A tyrosine on one strand of the target sat amid both ends of this interface's main helical contacts, met by the binder's first residue, its first helix and its third. The target was a C2 domain-containing protein from Malpighiales, possibly just one domain of it, and the binder was a 67-residue minibinder. Every structure and binding outcome here was computed from modeled complexes, not measured.

The target sequence: MDCELQRTIKKKRISKDKDYDIDLLVSIHDADGLDNPTRYPSIKARIYRVVFWVHPNDAYATDVVAGLPNPAWNIMKHIIKLDQSKNFRFLFVEVLRAGPPGFAPDPGTSTGMTLVGRVRIPLPKVSEQKGGRYGLVRLEGDGYRAEGHISVTLEMIKKEKKKMKEDHYV

The starting binder: MTIAEFLLEAAKKYEEDSELMKKVVKKIENSPSLSEKKKRELLKKLADVWFTGGDDESYEKVDELIK

This is the structural model for those sequences.
Amino acid sequence: MDCELQRTIKKKRISKDKDYDIDLLVSIHDADGLDNPTRYPSIKARIYRVVFWVHPNDAYATDVVAGLPNPAWNIMKHIIKLDQSKNFRFLFVEVLRAGPPGFAPDPGTSTGMTLVGRVRIPLPKVSEQKGGRYGLVRLEGDGYRAEGHISVTLEMIKKEKKKMKEDHYV
Amino acid sequence: MTIAEFLLEAAKKYEEDSELMKKVVKKIENSPSLSEKKKRELLKKLADVWFTGGDDESYEKVDELIK
């Protein structure tokens, strides 16, 4: 009955969907209000890293930066290639307090990273750019409370697929 | 704010979470057999799913631990 028709229809749909890629450009600027000194007077090293992802198995991390008083990573337009076969709705963002630079983690123990704050940010629509100062939340004891903000800019870009080999740098 | 309050407010405010997540929160809170310590542990797992990009399967795995 219909295997040839279904293959024909599927072939046309796939051809339409294969003509472009979608990239998310992520800029991680800075954060403020982390580890309030009144609440956390004992913190000696205020050194922070951001980890962010759209899909959990594909996470990205900034270098660590000192918060003196506020860390600024100034990551500009980091490219995440979005998998159109999956649903993508959010950028997930975590701010972590790092241990001293250059220290190797002990085997079988944590790396000394402390989760300071989290947020998930809705992705903009295709061809849209959205910037904002997003409130972080921190798990403390048995609940969540506000823990400062992180400044992020997101841009969704529809890109034509590369058909020829080119030497390009991002 | 408690973890349960956070999750329910997030679901209400954004309409982005599944009905399953909301049901699991209420099932944990209302369980007569779970200790308060265990309720907190399960709610932390559920919040982690919400913050890491979990799906309904991930929420179902937490639900199975209530049994």
């Amino acid at each position: 009955m219909d295997c040839e028709l279904q293959r024909t229809i599927k072939k046309k749909r796939i051809s339409k969907d294969k003509d472009y890629d979608i990239d998310l450009l992520v800029s991680i600027h800075d954060a403020d209000g982390l580890d309030n000194p009144t609440r956390y007077p004992s913190i000696k090293a205020r050194i922070y890293r951001v980890v962010f992802w759209v899909h959990p198995n594909d996470a990205y991390a900034t270098d660590v930066v000192a918060g003196l008083p506020n860390p600024a990573w100034n990551i500009m337009k980091h490219i995440i290639k979005l998998d159109q076969s999956k649903n993508f709705r959010f950028l997930f963002v975590e701010v972590l307090r790092a241990g001293p630079p250059g220290f190797a983690p002990d085997p079988g123990t944590s790396t000394g990273m402390t989760l300071v704050g989290r947020v998930r940010i809705p992705l903009p629509k295709v061809s849209e750019q959205k910037g904002g100062r997003y409130g972080l939340v921190r798990l403390e004891g048995d609940g969540y409370r506000a823990e400062g903000h992180i400044s992020v800019t997101l841009e969704m870009i529809k890109k034509e697929k590369k058909k020829m080999k080119e030497d390009h740098y991002v | 704010m408690t973890i349960a309050e956070f999750l329910l407010e997030a679901a209400k405010k954004y309409e982005e979470d599944s009905e399953l997540m909301k049901k699991v929160v209420k099932k944990i809170e209302n369980s007569p057999s779970l200790s308060e310590k265990k309720k907190r542990e399960l709610l932390k797992k559920l919040a982690d799913v919400w913050f890491t990009g979990g799906d309904d399967e991930s929420y179902e795995k937490v639900d199975e631990l209530i049994k």

That tyrosine was the target's Tyr144, which formed a largely nonpolar patch with Val137 and Leu139. Around it lay the target's charged Asp142, Arg118, Arg120 and Arg89, and its aromatic Trp53. Each mutant was made from the running best, at first the starting design.

The F6I/E16Q/T52I mutant was predicted to perform far worse than the running best. The binder's Phe6 had rested on the target's Val137 and Tyr144, its Glu16 on Arg89, and its Thr52 on Trp53. The mutant could not be placed reliably, so its new contacts were unknown.

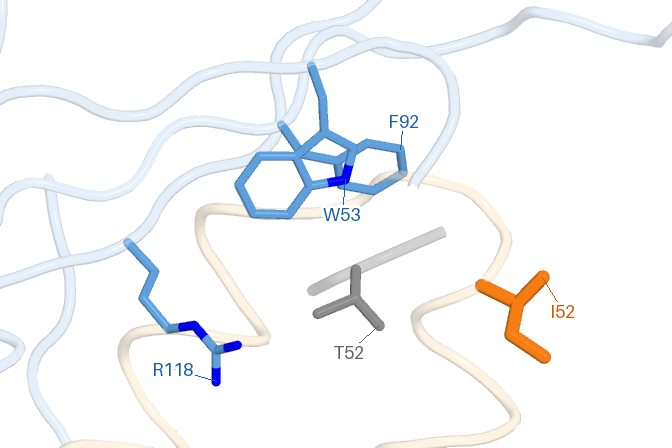
T52I overlaid on the earlier pose near the target's Trp53, Phe92 and Arg118, with the old side chain gray, the new one orange and target residues blue. The close-ups each come from a single predicted structure, whose polar contacts are dashed; the text counts only contacts that most of the models share.

Model output for M1W/I3M/T52I showed severely impaired binding. The binder's Met1 had hydrogen-bonded backbone to backbone with the target's Tyr144, while its Ile3 touched Leu139, Asp142 and Tyr144. No dependable complex emerged. T52I had now appeared in both losses, but never alone.

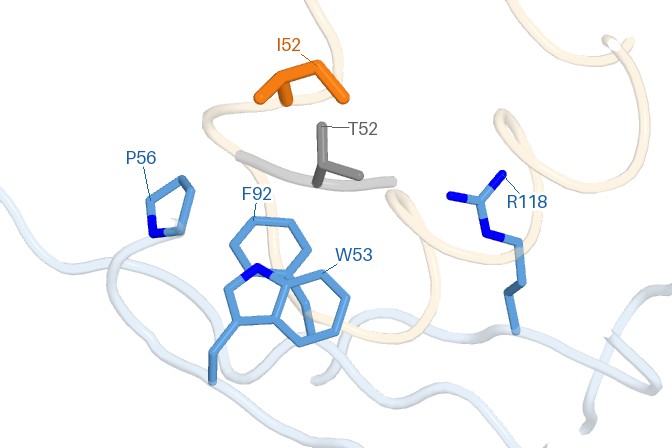
T52I overlaid on the earlier pose, with the target's Trp53, Pro56, Phe92 and Arg118.

Against the running best, M1Y/F51L likely lost on binding, and heavily. The binder's Phe51 had spanned the target's Arg118, Val137 and Tyr144. Leucine is smaller and tyrosine bulkier than what each replaced, but without a settled pose neither could be blamed.

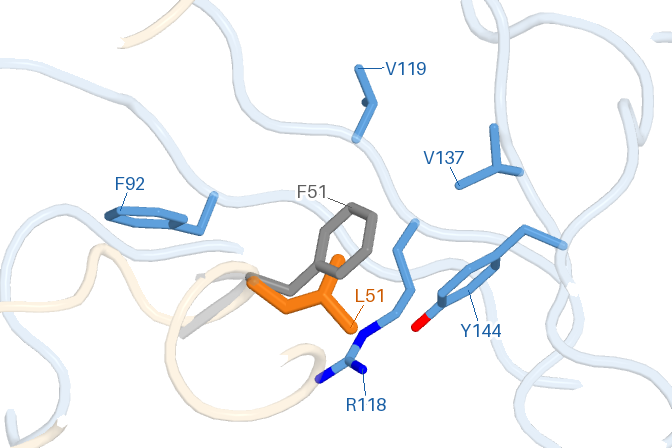
F51L overlaid on the earlier pose, beside the target's Arg118, Val137 and Tyr144.

E16D/D17A/F51Q performed far worse in the prediction, its placement uncertain. Alanine could not keep the binder's Asp17 salt bridge to the target's Arg120, and glutamine put a polar group against the nonpolar patch. Either might have contributed, as might the shorter acid at binder position 16.

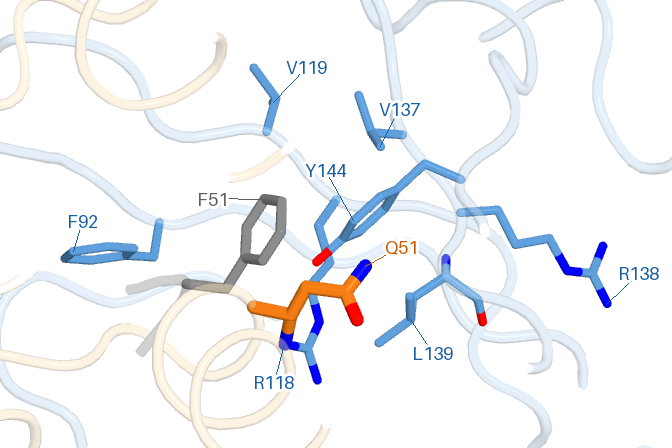
F51Q among the target's Arg118, Val137, Leu139 and Tyr144.

For I3E/E16Y/T52Y, the model indicated greatly impaired binding and found no convincing arrangement. The binder's Ile3 became an acid near the target's Asp142, plausibly a repulsive pairing, while large rings replaced the residues facing the target's Arg89 and Trp53.

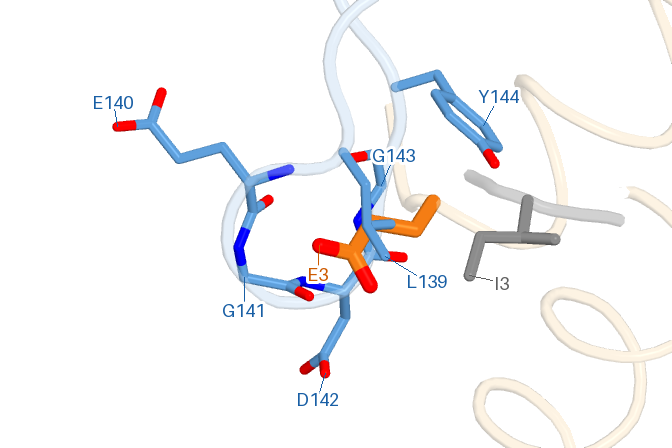
I3E overlaid on the earlier pose, near the target's Leu139, Asp142 and Tyr144.

E16F likely lost by a wide margin. This lone edit left the complex unresolved. The binder's Glu16 had lain against the target's Arg89 with a backbone hydrogen bond, and I would infer that a flexible acid suited that positive neighbor better than a nonpolar ring.

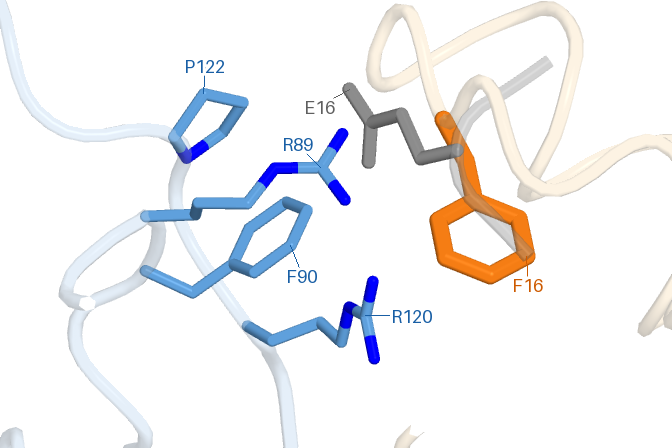
E16F with the target's Arg89, Phe90, Arg120 and Pro122.

The I3R/F6L variant was predicted to fare much worse. Both binder positions had touched the target's Tyr144. A charge at one and a lost ring at the other may have disturbed that packing, though no trustworthy pose was available to check.

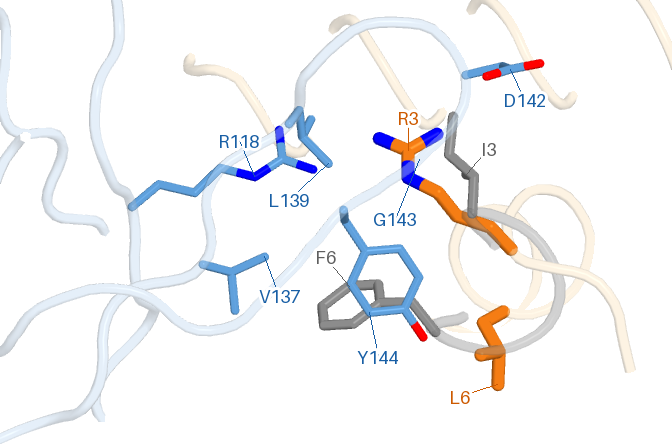
I3R and F6L near the target's Val137, Leu139, Asp142 and Tyr144.

Modeled binding for R40K/F51L/S58E was sharply impaired. The binder's Arg40 had formed a salt bridge with the target's Asp142, its Phe51 had covered the patch, and its Ser58 had no steady partner. With the mutant's position unclear, the contacts gave no explanation.

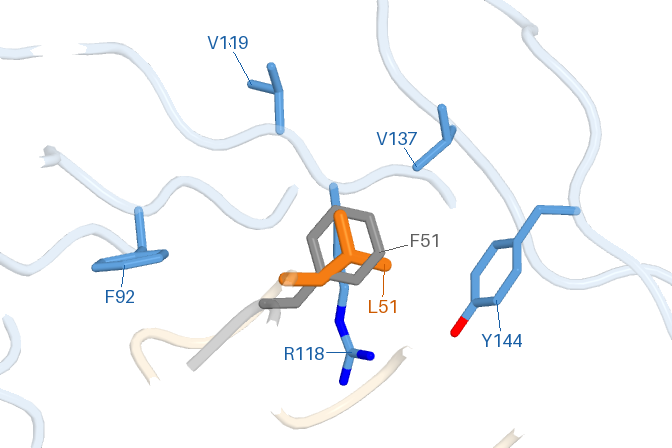
F51L beside the target's Phe92, Arg118, Val137 and Tyr144.

F6Y/R40K/K44R likely won on binding and became the running best. The binder's Tyr6 and Lys40 kept their predecessors' contacts. Its Arg44 still lay along the target's Leu139, but added a hydrogen bond to the Gly141 backbone and a salt bridge to Asp142. Arginine's broad, branched tip can serve several partners, a plausible source of the gain, although it was not tested alone.

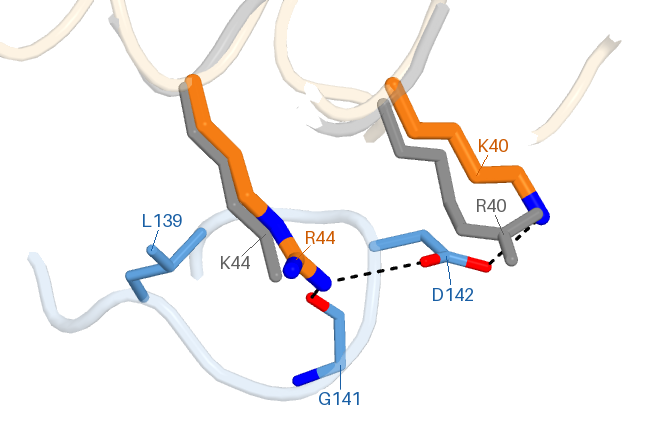
K44R and R40K with the target's Leu139, Gly141 and Asp142.

V25L was predicted to outperform the running best and was carried forward. Neither side chain, in the binder's second helix, steadily touched the target. Yet the binder's Asp17 gained a salt bridge with the target's Arg89 and contact with Phe90. Perhaps the larger leucine adjusted how that helix sat.

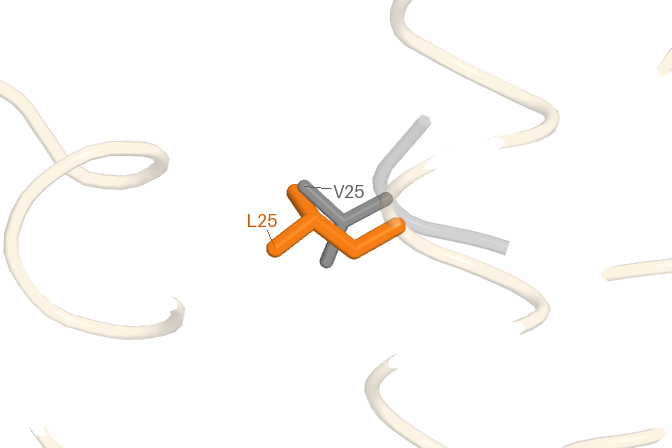
V25L, with no target residue close enough to draw.

Model output for A10Q/F51L showed improved binding, and both edits were kept. The binder's Gln10 only grazed the target's Arg120. Its Leu51 retained the target's Arg118 and reached Leu139, giving up Val119, Val137 and Tyr144. The binder's Met1 settled against Tyr144, while its Ile3 and Ala47 left that ring and Ile3 also left Leu139. These trades did not clearly explain the gain, but F51L, present in earlier losses, was evidently acceptable in this setting.

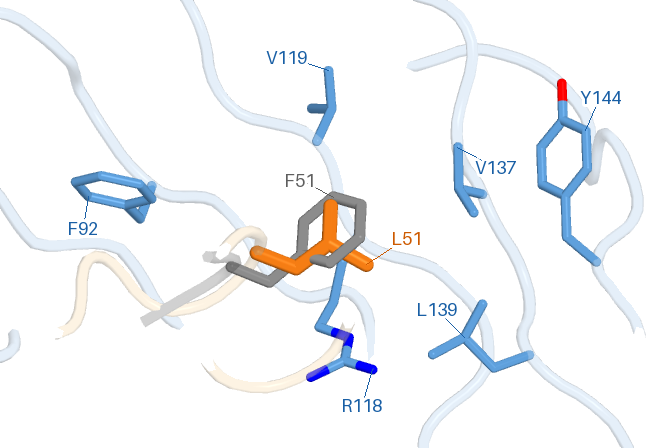
F51L among the target's Arg118, Val137, Leu139 and Tyr144.

Against this running best, D17Q/D48E likely lost heavily. The binder's neutral Gln17 stayed beside the target's Arg89 and Phe90 without the salt bridge, and its Glu16 lost a bridge to Arg89 too. Its longer Glu48 merely brushed the target's Arg118 and Leu139, where Asp48 had paired with Arg118. New contacts from the binder's Ala47 and Thr52 apparently could not offset the broken charge pairs.

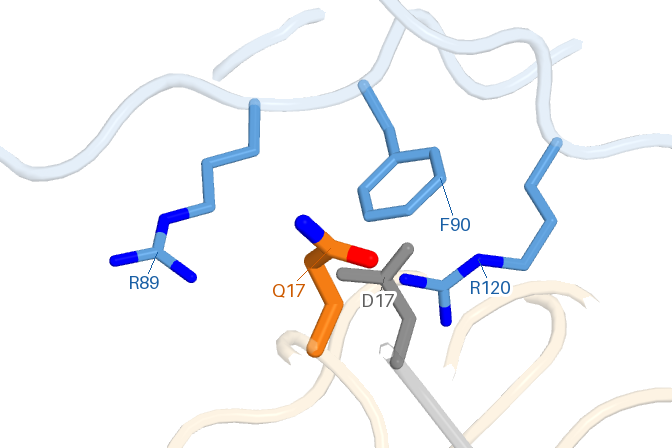
D17Q with the target's Arg89, Phe90 and Arg120.

V49L/D55S/E64K performed on par with the running best in the prediction and was not kept. None of these binder positions made lasting contact with the target, before or after.

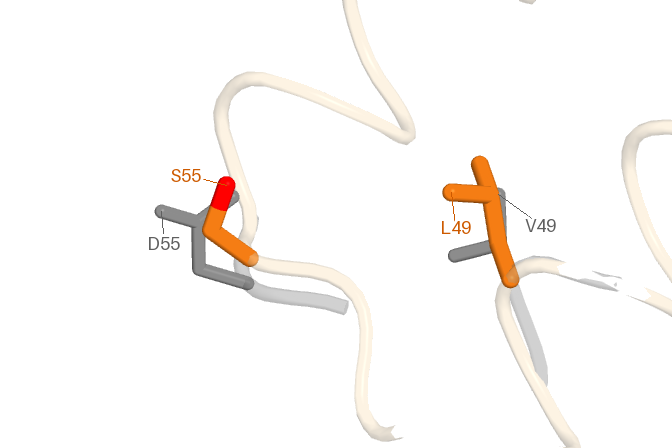
V49L and D55S, with no target residue within drawing distance.

For M1A/I3E/R44K, computed binding was badly impaired, with no reliable placement. The edits removed the binder's methionine from the target's Tyr144, again put an acid near Asp142, and replaced the arginine that bonded to Gly141. Their separate costs remained unknown.

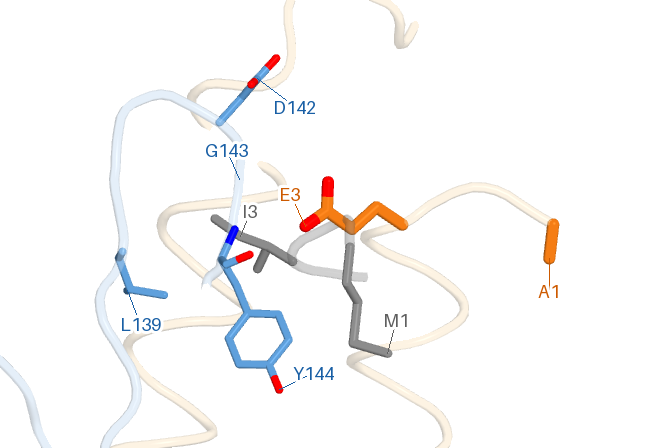
I3E and M1A overlaid on the earlier pose, near the target's Leu139, Asp142, Gly143 and Tyr144.

D17E/T52S/G53Q likely lost by a large margin, and its pose was indeterminate. The binder's acid facing the target's Arg89 grew longer, and its threonine against Trp53 lost a methyl. The binder's Gly53, which had skimmed the target's Pro56 and Phe92, gained a side chain that may not have fitted.

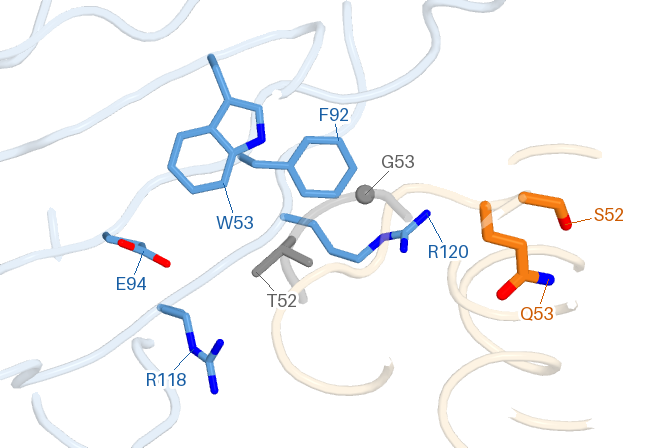
T52S and G53Q overlaid on the earlier pose, with the target's Trp53, Phe92, Glu94, Arg118 and Arg120.

K37E was predicted to match the running best, which stayed. This binder position had no regular target partner in either form, probably why reversing its charge mattered so little.

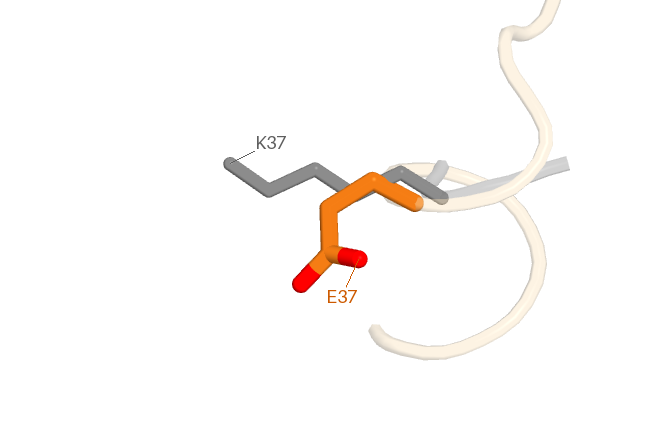
K37E, with no target residue near enough to show.

Model output for D63A showed essentially unaltered binding, so it was set aside. The position, in the binder's fourth helix, made no consistent target contact. The binder's Leu51 picked up the target's Val137 without evident benefit.

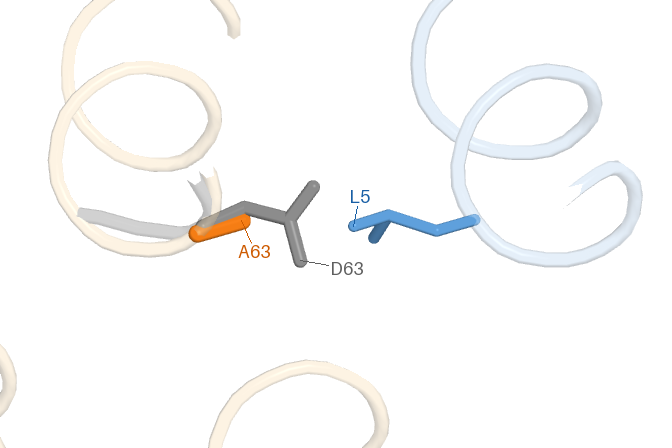
D63A near the target's Leu5, with the old binder overlaid on the new pose.

Y6F likely tied on binding and was not adopted. Both rings at this binder position lay against the target's Val137 and Tyr144. The hydroxyl therefore seemed dispensable, suggesting that the earlier F6Y/R40K/K44R gain came from its other edits.

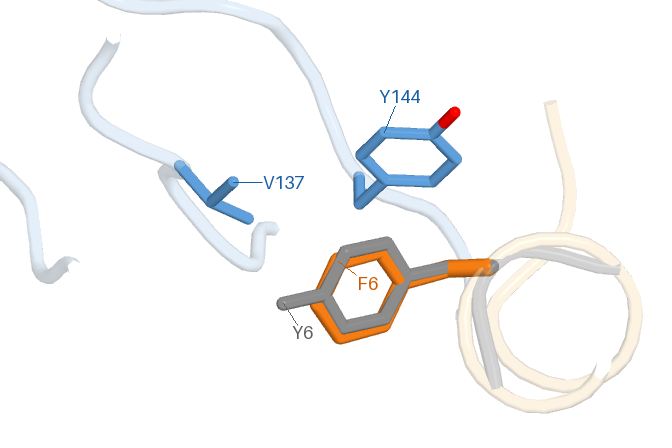
Y6F beside the target's Val137 and Tyr144, with the old binder overlaid on the new pose.

The overall best carried F6Y/A10Q/V25L/R40K/K44R/F51L. Its interface was confidently modeled, and its predicted binding was far better than the start's.

Its sequence: MTIAEYLLEQAKKYEEDSELMKKVLKKIENSPSLSEKKKKELLRKLADVWLTGGDDESYEKVDELIK

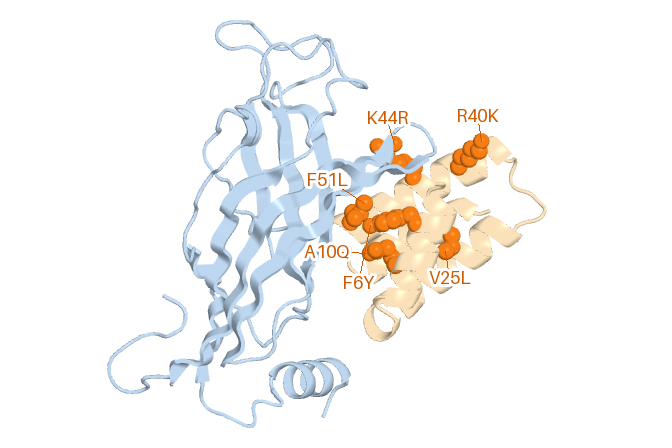
The whole final complex, with the target pale blue, the binder pale orange and side chains changed from the start as orange spheres.

So what did this target want? The predictions favored nonpolar cover for its central patch: the binder's Met1 against Tyr144, either aromatic ring at position 6 over Val137 and Tyr144, and Leu51 against Arg118 and Leu139. At the target's Gly141–Asp142 loop they favored the binder's Ile3 and positively charged Lys40 and Arg44. Opposite the target's Arg89 they favored the binder's acidic Glu16 and Asp17, and opposite Arg118 the short Asp48, with Leu25 apparently helping indirectly. The binder's Tyr14 against Phe90 and Pro122, Trp50 against Arg120, and Thr52 against Trp53 completed the interface, though none was tested alone.

The clearest thing to avoid was phenylalanine at binder position 16. Less certainly, since they came bundled with other edits, the predictions disfavored charge at position 3, a nonaromatic residue at 6, replacing Met1 or Thr52, and neutralizing or lengthening the acids that paired with the target's arginines.